The starting design is a 73-residue minibinder that lays two helices against a PRD domain-containing protein from Thermoanaerobacteraceae. All structures and outcomes here are computed rather than measured, with each effect judged by comparing one predicted interface with another.

Target sequence: MNNTNVSLNTVIEEICKKEVVTEYEKNQLGELLKAIELKGGEKGFSFTSNRLILIGHHLLAFIRRIQNDSKLPPIESDLWKEISLSSKELSTEILQQYVQKQHKKLDSVEIFLLAVHFDVSKLE

Starting design: MNEKEIVKARNERAIRLDKILLRYYEKLMEMIEKIENDEEDKKSIKPRVKSERQLYKIYLNLFKKYRKALRKQ

Here is the predicted structure of the unmutated complex.
């Protein structure tokens, strides 16, 4: 039980070594990573520490994009077919919950990019 | 397919997927570099892009690792 929390704390510490992260951002990142492990686990996903660090860096950038209403350029539509439905569903669930709390809209490119991480995790 | 070929195909798939992310971040870094080279926009270089720059560097290192591991098979 407590080992899972220590593991996420280590992931967040590694990210904070590379980034200047506010306490607010750290809390948001922690909640997202916890949700990913919990809801991902319910769907049969598991994540290496290295993958969680990459996801964490991605999520920090995502948090900042949402806070600043920044948008990412779109992806080519045929790339969507490369990503499994289960990874897209998990990505949608995680990100939709976050943006709803922030009273913001969720762009499909955000779903896609996080879903790629989830699909890679299936192969690790 | 034998076991060695299955593992190789799995690794190649993982690398191909991570390449999608790498190529996307390369595009973002090109856009960021254009903004940073504009003298009027230098003061508007924003903390928001620092995370994306750091993510790209981390991804480059990860991709080097994958290339090295794939060659040893």
């Amino acid at each position: 039980m407590n080992n899972t929390n220590v593991s996420l704390n280590t992931v967040i510490e590694e990210i904070c070594k590379k980034e200047v992260v506010t306490e607010y951002e750290k809390n948001q990142l922690g909640e997202l990573l916890k949700a990913i492990e919990l809801k991902g686990g319910e769907k049969g996903f598991s994540f290496t520490s290295n993958r969680l660090i990459l996801i964490g860096h991605h999520l920090l950038a995502f948090i900042r994009r949402i806070q600043n209403d920044s948008k990412l350029p779109p992806i080519e539509s045929d790339l969507w077919k490369e990503i499994s439905l289960s990874s897209k569903e998990l990505s949608t669930e995680i990100l939709q919950q976050y943006v709803q709390k922030q009273h913001k809209k969720l762009d499909s490119v955000e779903i896609f990019l996080l879903a790629v991480h989830f699909d890679v995790s299936k192969l690790e | 397919m034998n076991e060695k070929e299955i593992v190789k195909a799995r690794n190649e798939r993982a690398i191909r997927l991570d390449k999608i992310l790498l190529r996307y971040y390369e595009k973002l870094m090109e856009m960021i570099e254009k903004i940073e080279n504009d003298e009027e926009d230098k003061k508007s270089i924003k903390p928001r892009v620092k995370s994306e720059r750091q993510l790209y560097k981390i991804y480059l290192n990860l991709f080097k690792k994958y290339r090295k591991a794939l060659r040893k098979q």

On the binder's first helix, L17, I20 and L21 cover a largely nonpolar target surface that includes L79, F112, V116 and V120. Binder R13 forms salt bridges with target E82 and D119, while binder Y24, L28 and M31 follow the target loop around P73. The second helix crosses target L54, H57, H58 and A61, with polar contacts on either side.

The first variant combines A14I and D18F, and predicted binding is improved. Position 14 keeps its contact with target L123. Binder D18 had a salt bridge with target R51 but lay near the negative charge of E124, whereas F18 rests against target L54 and V120. Nonpolar coverage plausibly suits this spot better, though neither substitution is tested alone. Both are kept in the parent, the best design so far, from which each new variant is made.

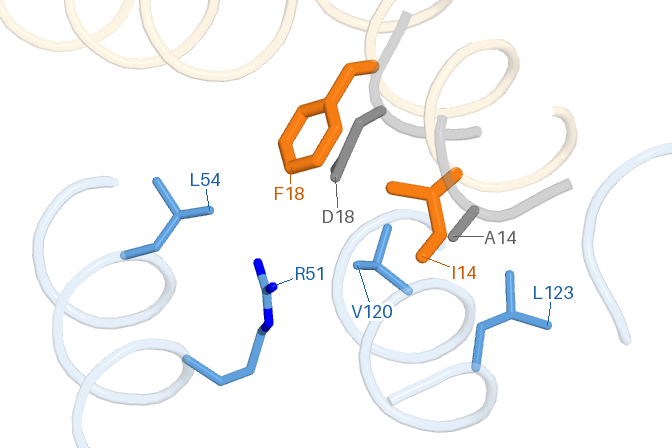
D18F and A14I beside target R51, L54, V120 and L123, with old side chains in gray, new ones in orange and target residues in blue. Throughout, dashed lines are the polar contacts of just the one model drawn; the text goes by what most predictions agree on, which may be fewer bonds.

R13W with K27I comes out far behind in the prediction. In the parent, R13 pairs with target E82 and D119, and K27 hydrogen bonds to the backbone of target P74. Tryptophan cannot supply that charge, nor isoleucine that bond, but the binder is not placed reliably enough to read its new contacts. The parent stays.

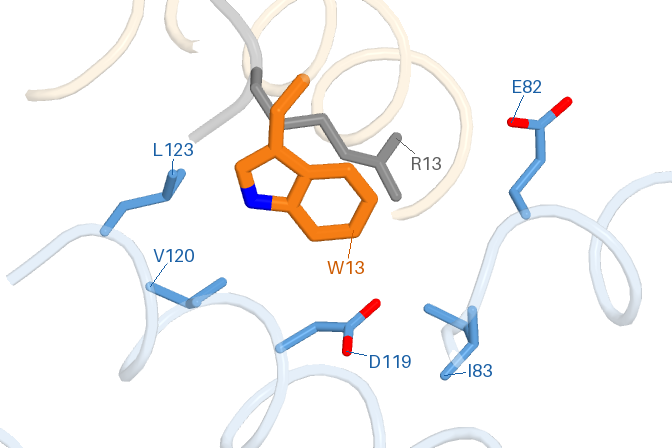
R13W with target E82, D119 and L123.

R10F, I20D and L28W together are predicted to be strongly deleterious and are dropped. F10 still meets target L123, and W28 still meets target L72 and P73. D20 keeps the contact with target L79 but loses F112, and binder L17 loses target D119 and V120. A carboxylate in a nonpolar patch is a likely cost, although the bulk of W28 may also contribute.

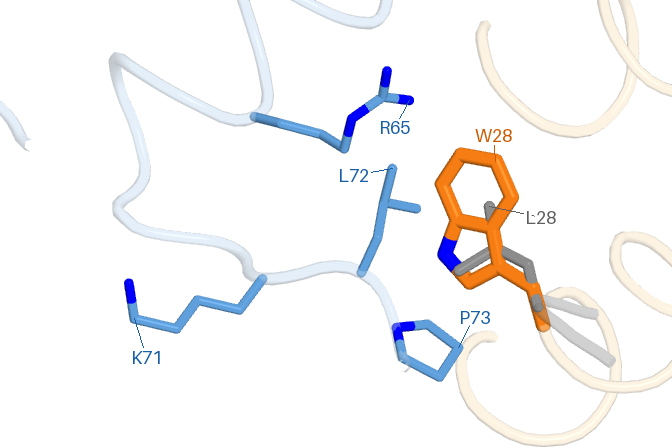
L28W with target R65, K71, L72 and P73.

With I14R, Y25V and S51P, predicted binding is greatly reduced, so the parent stands. These remove side chains that contact target L123, R65 and R64, respectively, and the resulting complex is too uncertain to interpret. Proline within the second helix could disrupt its backbone hydrogen bonding, but that is an inference from general chemistry.

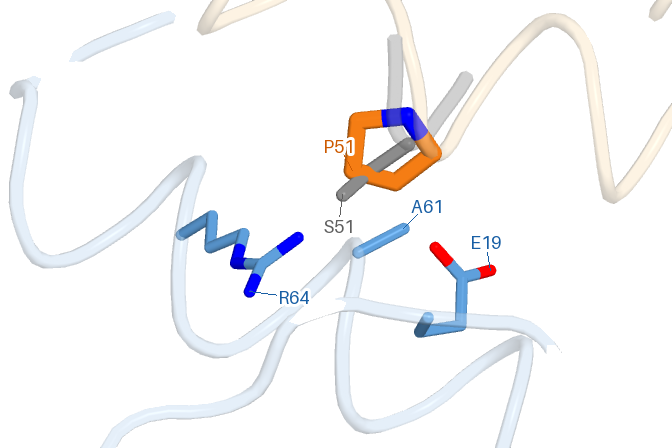
S51P with target E19, A61 and R64.

The pair I14K and M31L is predicted to be neutral. K14 retains target L123, reaches V120 and adds a salt bridge with E124. L31 only grazes target P73, where methionine lay along K71 through P73, and binder R16 loses its salt bridge with target E82. Gains and losses may cancel, and neither substitution is kept.

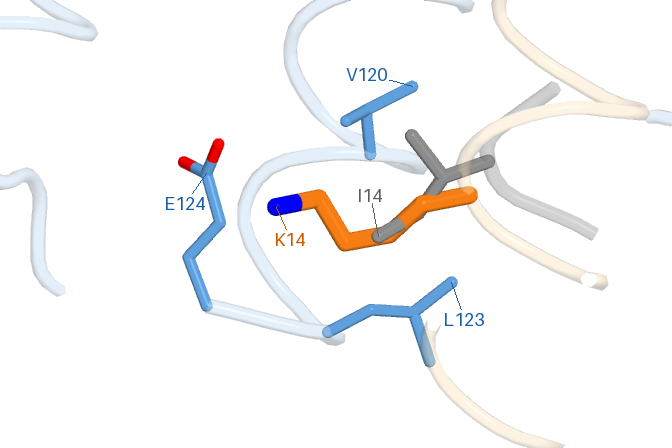
I14K with target V120, L123 and E124.

L28F plus Y59R falls far behind the parent in the prediction and is discarded. F28 contacts target L72 and P73, as leucine did. Binder Y59 lay against target L54 and H117 and hydrogen bonded to H58 and H117; arginine gives up these contacts and brings a positive charge near target R65. Lost packing and repulsion are plausible causes, with the share due to L28F unresolved here.

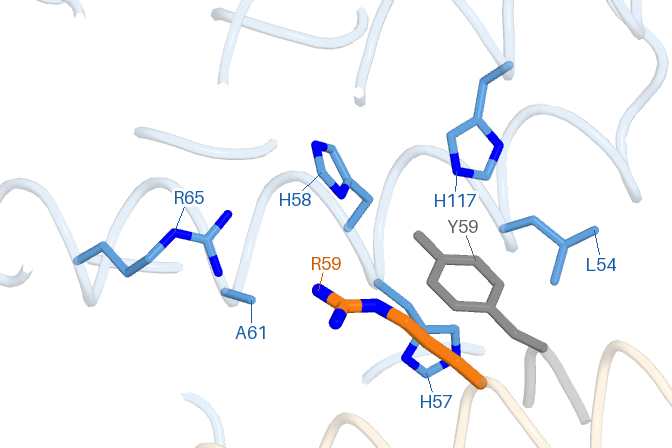
Y59R with target L54, H58, R65 and H117.

Combining Y24I and I58S reduces predicted binding. I24 remains among the target's nonpolar residues but loses tyrosine's hydrogen bond to the P73 backbone and its contacts with L72 and V109. Binder S58 only brushes target L54, where isoleucine leaned on H57. Both smaller side chains probably fill their sites less well, and the parent is retained.

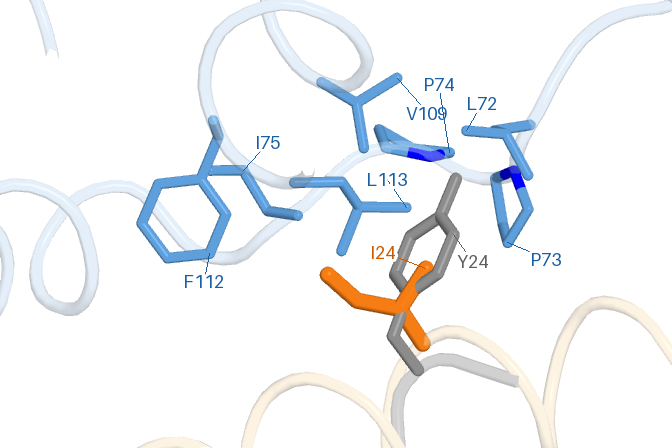
Y24I with target P73, I75, V109, F112 and L113.

M31Q alone comes out ahead in the prediction and joins the parent. Methionine lay along target K71, L72 and P73; glutamine stays against P73 and hydrogen bonds to the K71 backbone. Loops often leave backbone polar groups available, and satisfying one with an amide appears to outweigh the lost nonpolar contact.

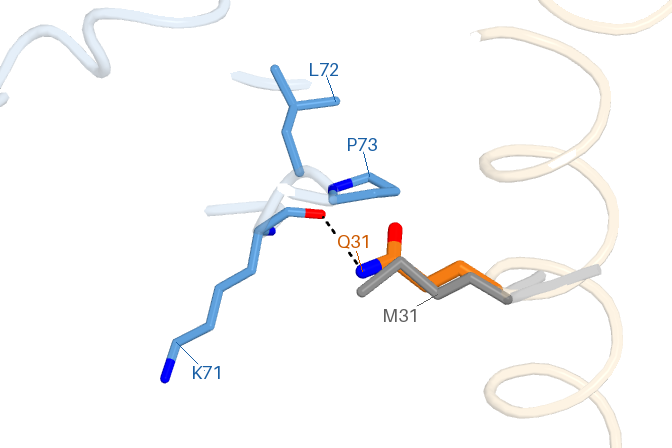
M31Q with target K71, L72 and P73.

The single substitution S51Q is predicted to be deleterious and is not kept. Serine hydrogen bonds to target E19 and R64, while glutamine keeps only the bond to R64. Contacts also shift on the first helix, where binder L17 loses target V116 and binder F18 loses target V120, so the cost may not be purely local.

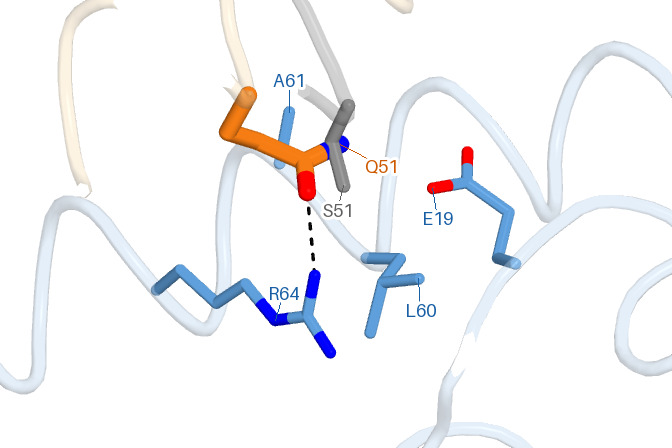
S51Q with target E19, L60, A61 and R64.

For S51I with Y59D, predicted binding is sharply reduced. I51 touches target A61 and R64 but cannot make serine's side-chain hydrogen bonds. D59 hardly reaches target H117, losing tyrosine's hydrogen bond there and its contact with L54. Either loss could weaken the modelled hold of the second helix, and the parent keeps S51 and Y59.

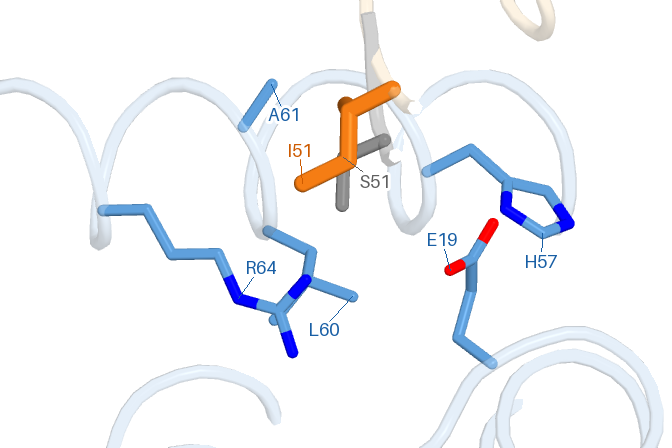
S51I with target E19, H57, A61 and R64.

A variant carrying Y24H, Q54D and L55V lands far behind in the prediction and is set aside. H24 preserves tyrosine's contacts, including the bond to the target P73 backbone, so suspicion falls more on the second helix. There, D54 puts an acid beside target E19, and V55 only skims a surface where leucine sat against target H57 and H58.

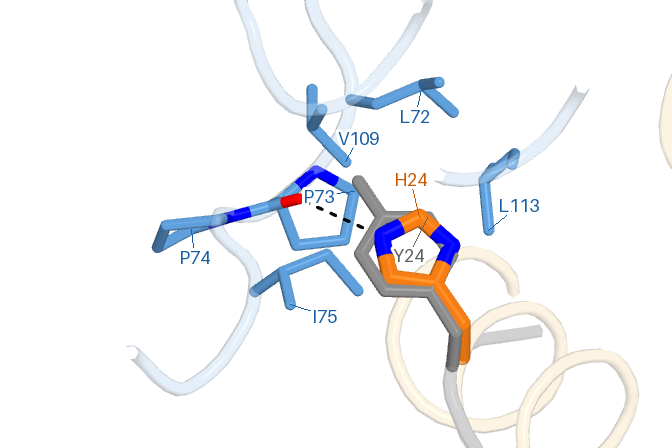
Y24H with target L72, P73, I75, V109 and L113.

R10K, Y25T and L62E are together predicted to be beneficial, and all three enter the parent. K10 touches target L123 as arginine did. Y25 had only a marginal contact with target R65, and T25 has no consistent partner. Binder E62 engages target L54 more than leucine did, and binder I58 now reaches it too. These modest changes do not clearly explain the gain or single out its source.

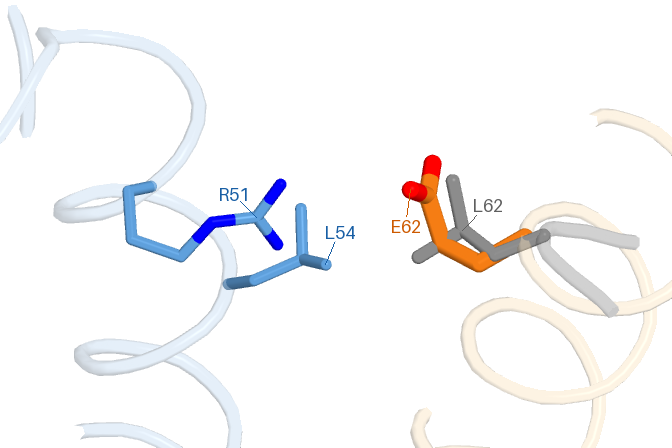
L62E with target R51 and L54.

I58M with K65L leaves predicted binding unchanged, and the parent stays. Methionine covers target L54 and H57 just as isoleucine does, suggesting that either nonpolar side chain serves. Binder position 65 makes no lasting contact with the target before or after.

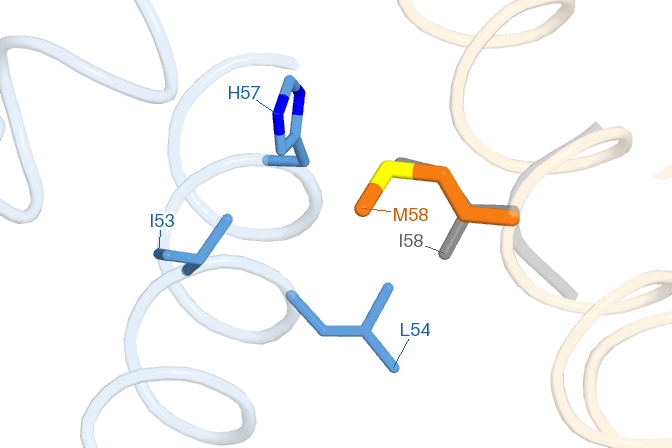
I58M with target I53, L54 and H57.

The set S44G, Q54R and I58M comes out level in the prediction and is not adopted. Position 44 stays at the fringe of target N68, and M58 keeps isoleucine's partners. Where Q54 simply touched target E19, R54 forms a salt bridge with it and hydrogen bonds to the target K18 backbone. Those bonds bring no net gain, perhaps because binder E62 loses target L54.

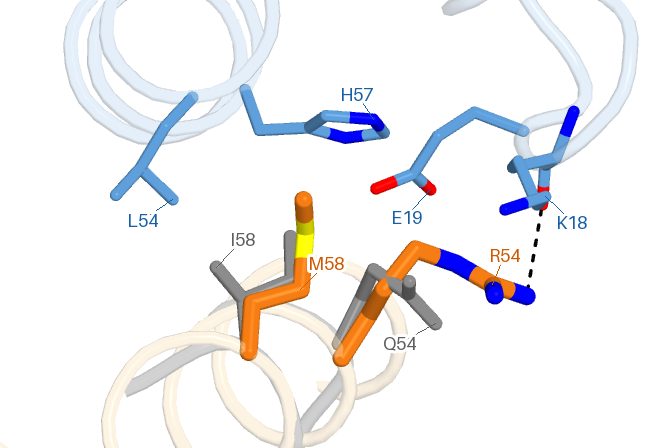
Q54R and I58M with target K18, E19, L54 and H57.

R13Q, L21F and E62I greatly reduce predicted binding, and none is kept. No dependable arrangement of the complex emerges, so only the old contacts offer clues. Glutamine lacks the charge that paired R13 with target E82 and D119, phenylalanine may crowd leucine's site at target V116 and H117, and I62 replaces a side chain that met target L54.

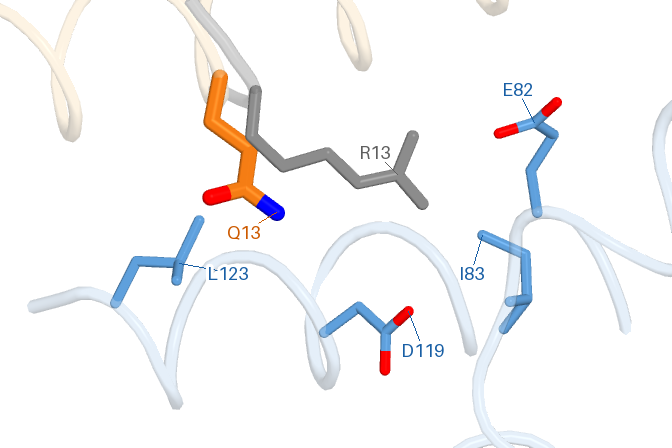
R13Q with target E82, I83, D119 and L123.

With R48K, S51Q and Q54R, predicted binding is unchanged. K48 touches target N68 in place of arginine's contacts with R64, R65 and S70. Q51 loses the hydrogen bond to target E19, while R54 gains a salt bridge to that residue but approaches the positive charge of target R64. The exchanges appear to balance, and the parent remains.

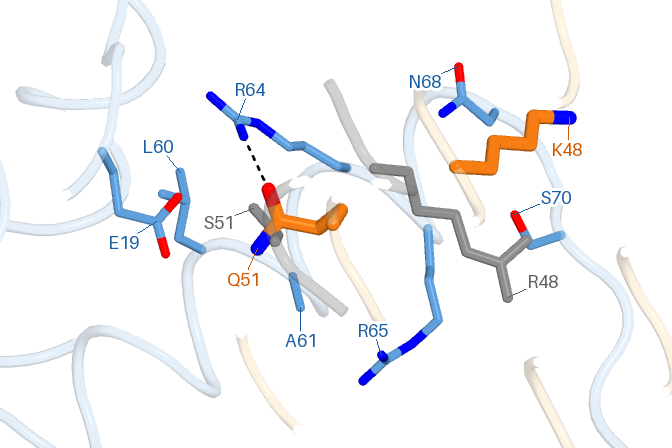
S51Q and R48K with target E19, R64, R65, N68 and S70.

L28F by itself comes out behind in the prediction, so leucine stays. The ring contacts target R65, S70 and L72 instead of P73, and the hydrogen bond from binder Y24 moves from the backbone of target P73 to that of P74. Extra bulk seems to disturb the fit along this loop, which is consistent with the earlier variants containing L28W or L28F.

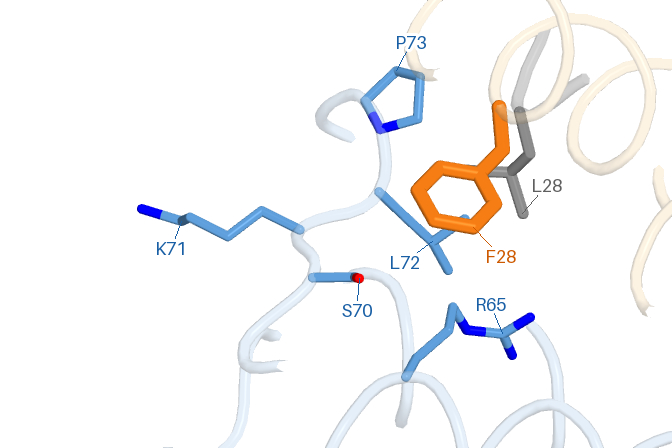
L28F with target R65, S70, L72 and P73.

S51Q, now made alone on the current parent, is predicted to be neutral and is not carried forward. Glutamine again keeps the hydrogen bond to target R64 and loses the one to E19. Binder P47 and R48 lose contact with target R64, while binder I14 and L28 gain target V120 and L72, respectively. Since the same substitution fell behind on an earlier parent, its effect appears to depend on the surrounding sequence.

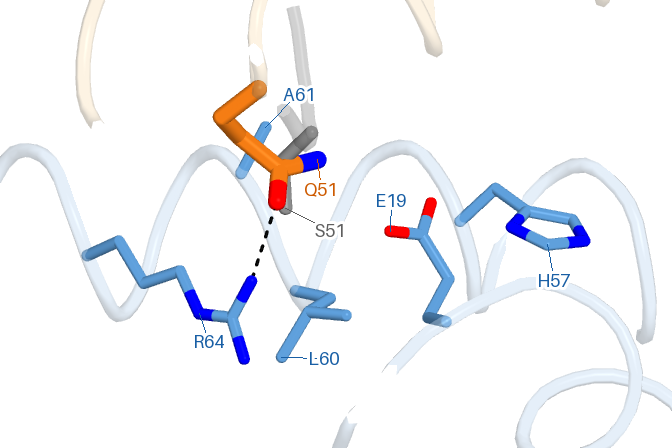
S51Q with target E19, H57, A61 and R64.

The best design overall carries R10K, A14I, D18F, Y25T, M31Q and L62E. It comes out far ahead of the starting design in the prediction, and its interface is modelled with confidence.

Final design: MNEKEIVKAKNERIIRLFKILLRYTEKLMEQIEKIENDEEDKKSIKPRVKSERQLYKIYLNEFKKYRKALRKQ

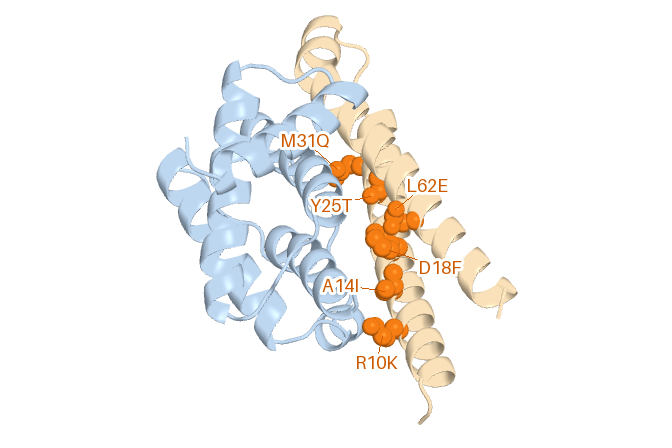
The final complex, with the target in pale blue, the binder in pale orange and side chains that differ from the start as orange spheres.

The predictions favor a first helix with a continuous nonpolar face: binder I14, L17, F18, I20 and L21 against target L123, V120, V116, F112, L79 and L54. Beside that face, they favor positive charge, with binder R13 and R16 at target E82 and binder R13 also at target D119. The target's K71 to I75 loop is best matched by an aromatic hydrogen bond donor at binder position 24, leucine at 28 and glutamine at 31.

On the second helix, the favored design has L55 and a sizeable nonpolar residue at 58 over target L54, H57 and H58, with Y59 hydrogen bonded to target H117 and E62 against target L54. Serine at 51 links target E19 and R64, and no variant replacing it does better. Binder positions 14, 48 and 54 can accept K, K and R, respectively, in the combinations tried.

The predictions argue most directly against an aromatic ring at binder position 28. With less certainty, because the substitutions come in groups, they also disfavor removing the charge at 13, placing acids at 20 or 54, enlarging L21, putting proline at 51, shrinking 55 or 58, and replacing Y59 with a charged residue.